The target was a bacterial ribosomal subunit interface protein: MQIIIKGLKGFNVYKETESYILKKFQKFEKMVKEPAILELTLAHTHASKQTIDKVIHLTFTMPGLKKSEHLEEISIHFEESVDLLQERFENFLRRSKEKRIESARHPKKYYTAKRLEEEAGEI

The starting design was a 69-residue minibinder: LRRIINELMDEIDEPAFPLWMEFLEEEEEFEENGPDNPENKKAFEEYEKEYYKEMFEFQEMKIKLRKLL

Folding the sequences together gives this model.
């Protein structure tokens, strides 16, 4: 899995923050299909009155996803936003894997559900 | 309960994705049109302010949802 970490408008992400992200997301390497791209964009919301201003945008793609997954979290510190995103990303990967396994085990069931969905949408 | 709340947060982030993609396009256009141009800079800063205001509304909904846990 390719992990891309960048600051919005090119601001420098501290190496400590970058290392924390890599450490927290490293375990997912075995849960994705290649080529997989995980991109984290760190930003400040420019709200001087608000201490909750460290936002991270997470975008993820891999083979078999119909659309990119997008998650956002904001906190006082980037590391807190990372922790929240890690939990949500793990839940996303687990749900995605469960759907693939069920699809593979019961192709006829999957085909029937797809056909019914199409009929409901057109009729 | 925790599963339902996580699903709701994912649903809140789903409409935020097109807005984030639009923001990235507007930022790229801002850089192409000259970031030192005063009219271009003022227009982008007004857009950016509105984007972050809307984005923060999405984040507040998720913060409130987490308080239920």
């Amino acid at each position: 899995m390719q992990i891309i970490i960048k600051g919005l408008k090119g601001f420098n992400v501290y190496k400590e923050t970058e290392s924390y992200i890599l450490k927290k997301f490293q375990k997912f390497e075995k849960m994705v299909k290649e080529p997989a791209i995980l991109e984290l964009t760190l930003a400040h919301t420019h709200a001087s009155k608000q201490t909750i201003d460290k936002v991270i945008h997470l975008t993820f793609t891999m083979p078999g996803l119909k659309k990119s997954e997008h998650l956002e979290e904001i906190s006082i510190h980037f590391e807190e936003s990372v922790d929240l995103l890690q939990e949500r990303f793990e839940n996303f990967l687990r749900r995605s894997k469960e759907k693939r396994i069920e699809s593979a085990r019961h192709p006829k069931k999957y085909y029937t559900a797809k056909r019914l969905e199409e009929e409901a949408g057109e009729i | 309960l925790r599963r339902i709340i996580n699903e709701l947060m994912d649903e809140i982030d789903e409409p935020a994705f097109p807005l984030w993609m639009e923001f990235l396009e507007e930022e790229e256009e801002f850089e192409e049109n000259g970031p030192d141009n005063p009219e271009n800079k003022k227009a982008f800063e007004e857009y950016e302010k509105e984007y972050y205001k809307e984005m923060f509304e999405f984040q507040e909904m998720k913060i409130k949802l987490r308080k239920l846990l």

The site had a sheet side and a helical side. On the target's sheet lay T41, T45, V55, H57 and the stretch from E69 to I74, bordered by loops carrying L8, K9 and H46 to S48. The neighbouring target helix presented E87, R88, N91 and R95. The binder's first helix ran across both sides, with D10 and D13 paired with the target's R88, and F17 and W20 resting on the sheet. Its second helix met the target around T45 and E72 to I74.

Every structure and every change in binding here was computed, and none was measured. Each variant was compared with the best design so far, the reference, which at first was the starting design.

The first variant combined R2K, D10F and D13N, and was predicted to perform far worse than the reference. The binder's R2 had formed a salt bridge with the target's E87, D10 with R88 and R95, and D13 with R88. The variant had no reliable pose. Removing the acids facing R88 was a plausible cause, though the mutations could not be judged separately.

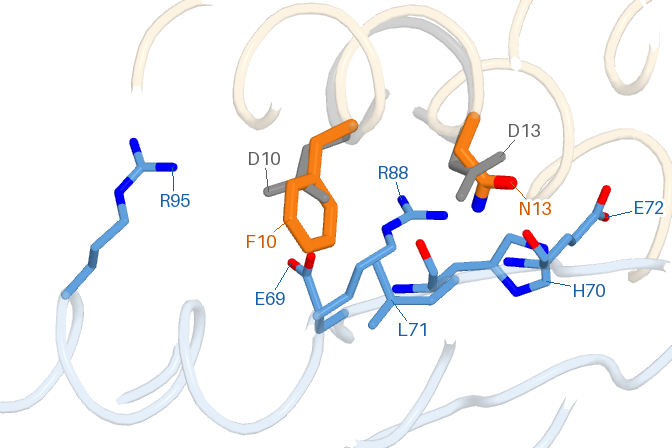
D10F and D13N, laid onto the earlier pose near target E69, E72, R88 and R95, with old side chains gray, new ones orange and target residues blue. In every panel, a dashed line is a polar contact in that particular model; only those that persist from model to model count as bonds in the text.

With F17L, F44I and E48R, binding was expected to be comparable. The smaller L17 kept the target's H70 but lost T59 and S68, and I44 gave up a marginal contact with K9. R48 replaced a salt bridge to the target's K9 with like charges, but the binder's E27 and E31 now paired with that lysine, perhaps compensating.

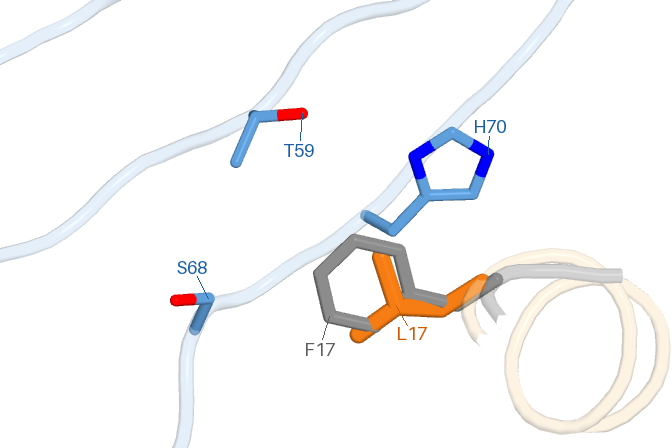
F17L beside target T59, S68 and H70.

Predicted affinity for the A16G variant went down. The binder's A16, in the first helix, had only grazed the target's H70 and E72, and glycine grazed just H70. Elsewhere, the binder's R2 lost its salt bridge to E87. Glycine's flexibility may have loosened the helix.

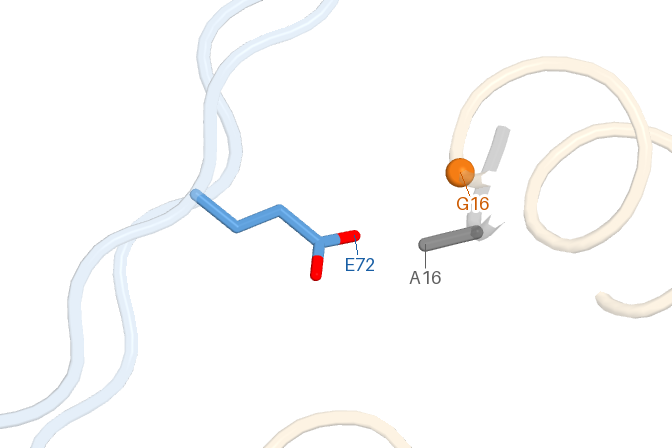
A16G near target E72.

Against the target, the N6Y variant performed better in the prediction and became the reference. Asparagine, early in the binder's first helix, had hardly reached the target's N91. Tyrosine lay against E87, R88 and N91 and hydrogen-bonded to E87. A broad ring with a polar tip seemed well suited to these side chains, which offer both carbon stems and polar ends.

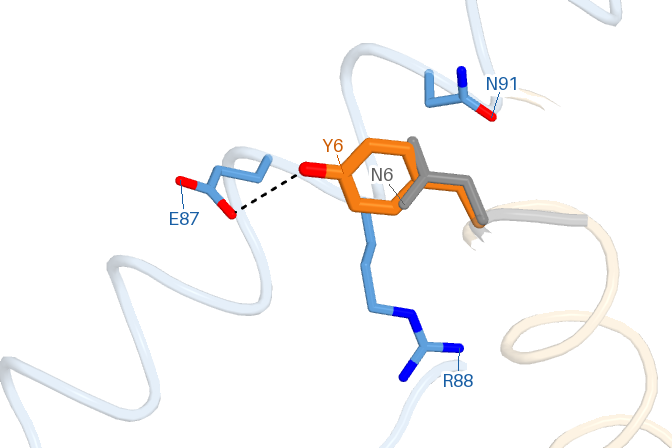
N6Y beside target E87, R88 and N91, with the old binder laid onto the new pose.

With A16S, binding was likely to be poorer. Serine brushed the target's H70 and E72 just as alanine had, so the local contacts did not explain the result. Serine, like glycine, favors a helix less than alanine does, which could account for both outcomes.

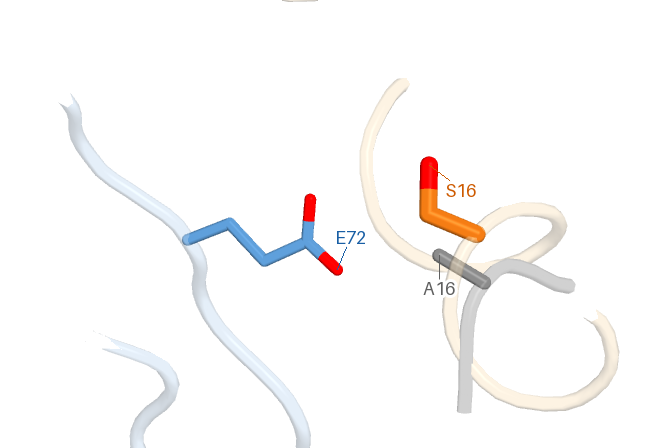
A16S near target E72.

For Y52L, predicted affinity fell. In the binder's second helix, tyrosine had rested on the target's T45, whereas leucine met A47 instead. Some contacts formed elsewhere, but the binder's W20 lost T41 and H70, and F17 lost S68. The mutation appeared to unsettle how the binder sat on the sheet.

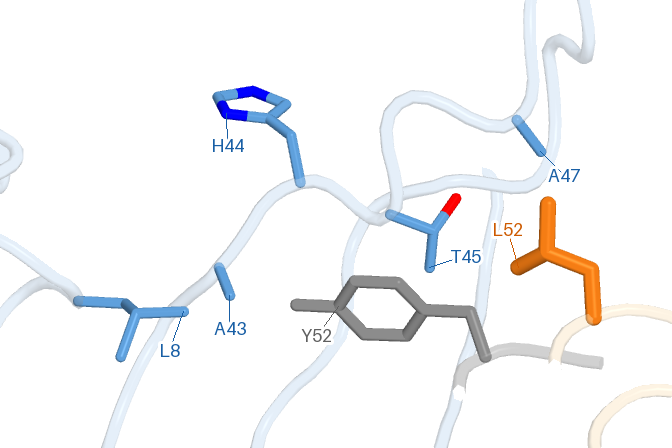
Y52L near target H44, T45 and A47.

The D13K variant was modelled as performing far worse than the reference. The binder's aspartate had nestled against the target's L71 and E72, hydrogen-bonded to the E72 backbone and formed a salt bridge with R88. With lysine, no dependable pose emerged. This single mutation suggested that the R88 pairing and backbone bond outweighed any repulsion from E72.

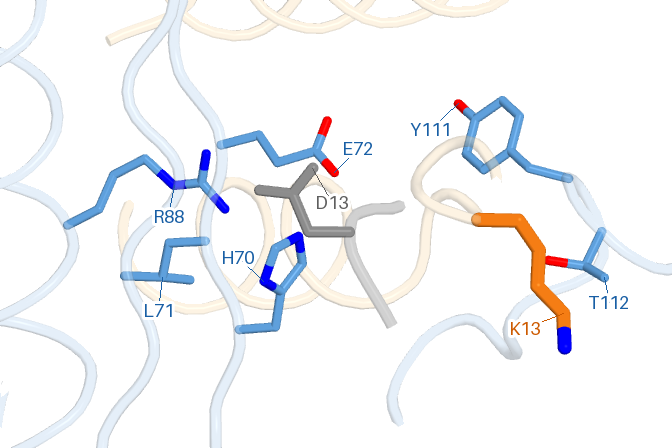
D13K, laid onto the earlier pose, near target L71, E72 and R88.

When E7D, F17K and Q59H were made together, binding was expected to be much poorer. The binder's E7 had touched the target's R95, F17 had covered S68 and H70, and Q59 had bonded to E72 while leaning on I74. The variant could not be placed with confidence. Putting a charge where a ring had covered the sheet may have been costly, but the blame could not be assigned.

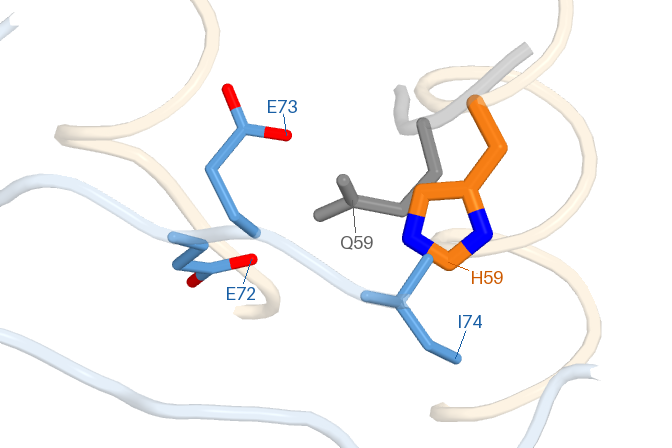
Q59H, laid onto the earlier pose, beside target E72, E73 and I74.

Predicted affinity dropped for the variant carrying Y6S, E11W and E54N. Serine hydrogen-bonded to the target's N91 but gave up the tyrosine's packing and its bond to E87. Binder positions 11 and 54 had no lasting target contact before or after, so the missing ring was the likeliest explanation.

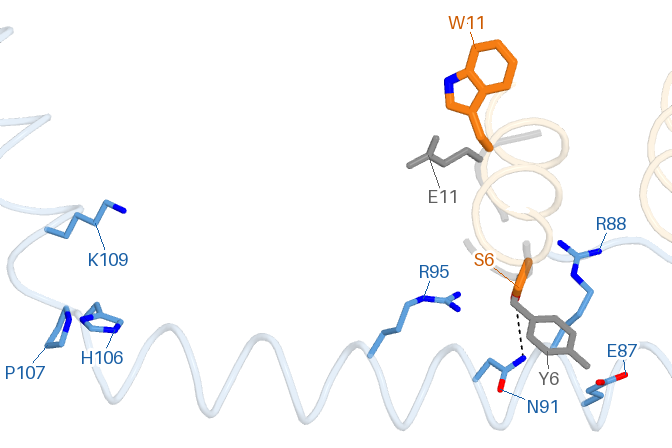
Y6S and E11W, with target residues including E87, R88, N91 and R95.

The E27L variant outperformed the reference in the prediction and took its place, with Y6 retained. Glutamate, late in the binder's first helix, had lain against the target's K9 alone. Leucine reached both K9 and L8, extending the nonpolar patch that the binder's W20 and F23 already made around L8. That loop apparently offered more to hydrophobic packing than to an acid at this position.

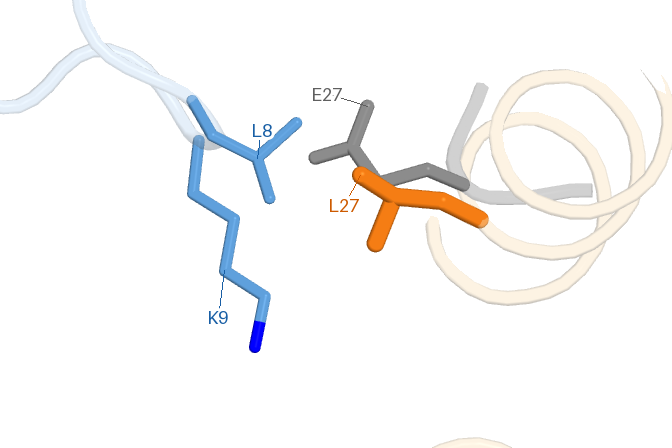
E27L beside target L8 and K9.

With M9D, P15V and Q59N, binding was likely to be similar. The binder's D9 kept the backbone hydrogen bond to the target's R88 but no longer packed against it. V15 lost proline's contact with the target's Y111, and the shorter N59 kept I74 but lost the bond to E72. New contacts from the binder's R3 to N91 and D13 to H70 may have offset these losses.

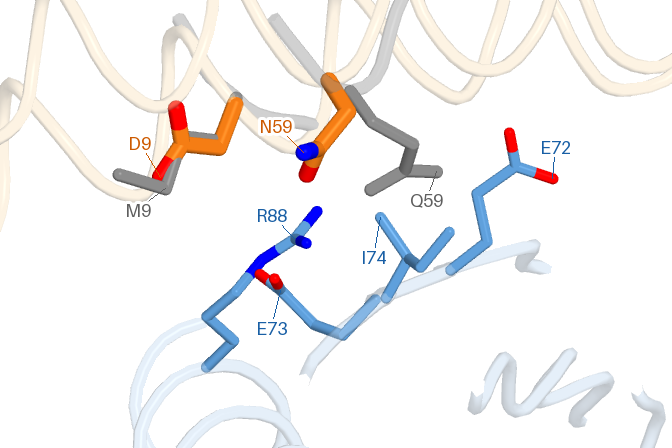
Q59N and M9D near target E72, E73, I74 and R88.

Predicted affinity for M61Q stayed about the same. Neither side chain, in the binder's second helix, held a steady contact with the target, so there was little to gain or lose.

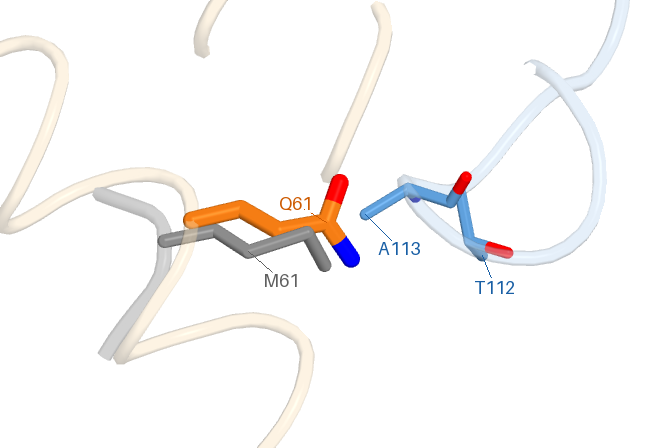
M61Q near target T112 and A113.

The E7D variant performed on par with the reference in the model. The shorter acid preserved the packing and salt bridge with the target's R95 and added a hydrogen bond to N91, to no clear benefit. Its tolerance here pointed toward F17K or Q59H as the trouble in that earlier triple variant.

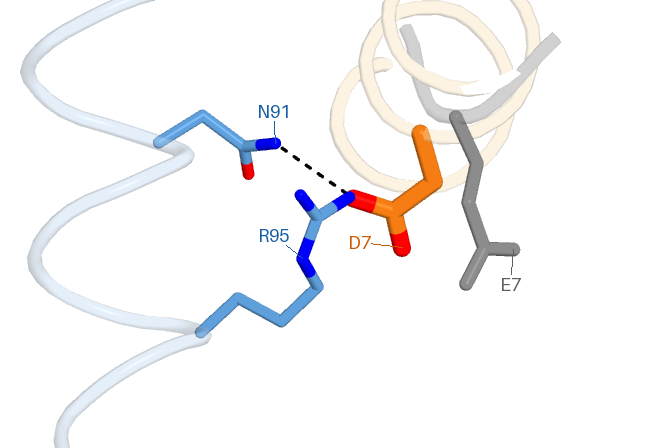
E7D beside target N91 and R95.

With M9Q, Y52E and K64E, binding was expected to be better, and all three were carried into the new reference. The binder's Q9 kept methionine's contacts with the target's R88, and position 64 stayed clear of the target. E52 still rested on T45, as leucine had not, and added a hydrogen bond to the target's H46 backbone.

The pose also shifted. The binder's K62 gained a salt bridge to the target's E72 and F56 reached S48, while E14 lost K67 and M55 lost V55. E52 offered the most direct explanation, but no variant tested it alone.

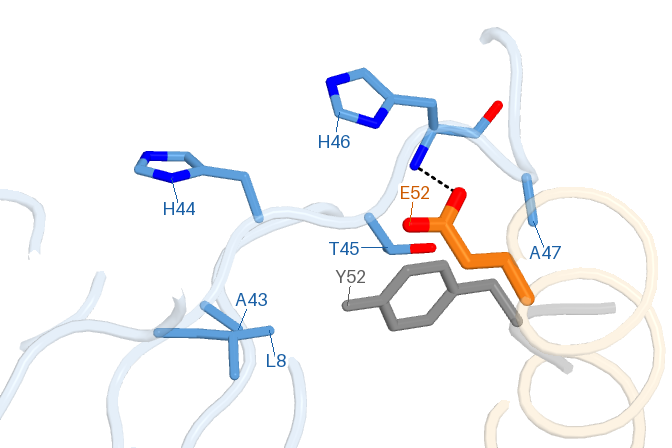
Y52E beside target T45, H46 and A47.

On this new background, M61Q again left predicted affinity essentially unchanged. Even after the shift, neither methionine nor glutamine engaged the target.

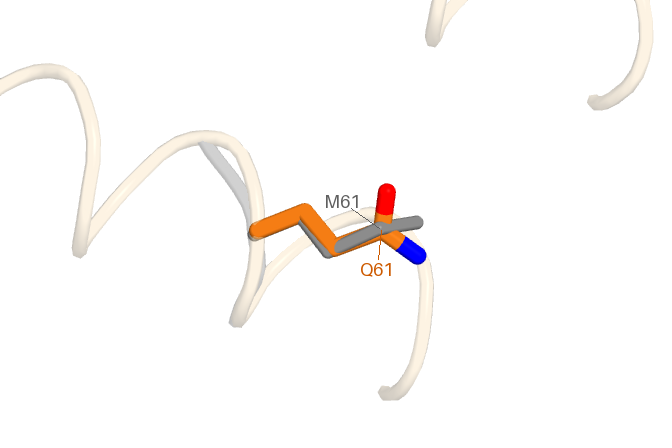
M61Q, with no target residue close enough to be drawn.

The variant combining F17Y, L27E and E52Y was predicted to perform far worse than the reference. The binder's Y17 added the target's T59 and S68 to its H70 contact. However, E27 no longer reached L8, and Y52 touched T45 and A47 without bonding to the H46 backbone. The binder's K62 also lost its salt bridge to E72. Undoing two accepted mutations probably contributed, though the effect of F17Y could not be separated.

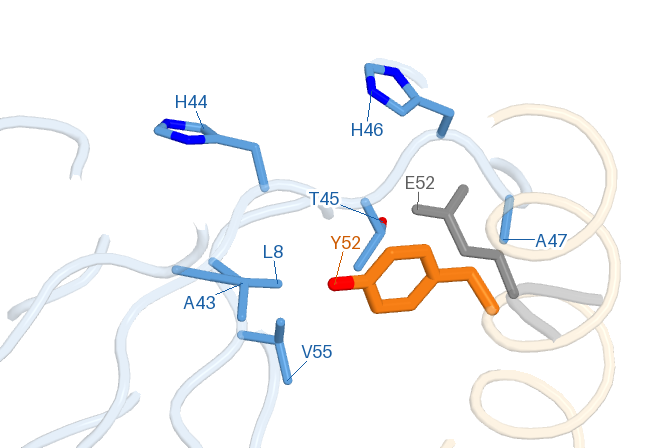
E52Y near target T45, H46, A47 and V55.

The best design overall carried N6Y, M9Q, E27L, Y52E and K64E. It had a confidently modelled interface and was predicted to bind far better than the starting design.

Its sequence was: LRRIIYELQDEIDEPAFPLWMEFLEELEEFEENGPDNPENKKAFEEYEKEYEKEMFEFQEMKIELRKLL

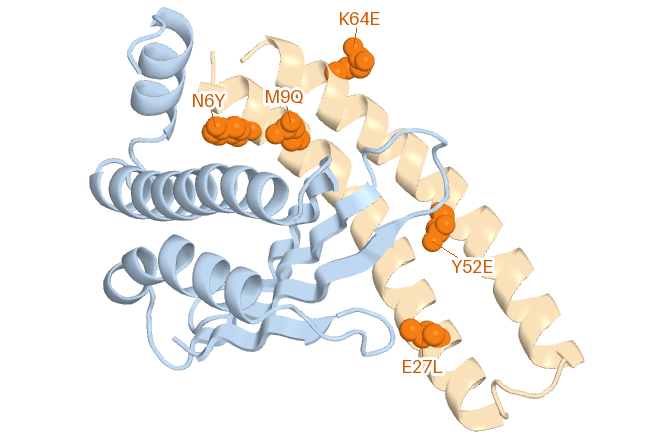
The final complex, with the target pale blue, the binder pale orange and the side chains that differ from the start as orange spheres.

So what did this target want from a binder? On its helical side, the predictions favored a tyrosine at binder position 6, spread across the target's E87, R88 and N91, and an aspartate at 13, linking R88 to the E72 backbone. Either acid served at 7, opposite R95. The binder's R2 and D10 supplied further salt bridges, though neither was tested alone.

On the sheet side, the predictions favored nonpolar cover: leucine at binder position 27 against the target's L8 and K9, beside the unchanged W20 and F23, and probably a hydrophobic residue at 17 over H70. The best design placed glutamate at 52, reaching T45 and the H46 backbone, while its Q59, K62, I63 and R66 held the target's strand from E72 to I74.

The predictions argued against lysine at binder position 13, glycine or serine in place of A16, leucine at 52 and, less directly, a small side chain at 6. Position 61, away from the interface, made little difference.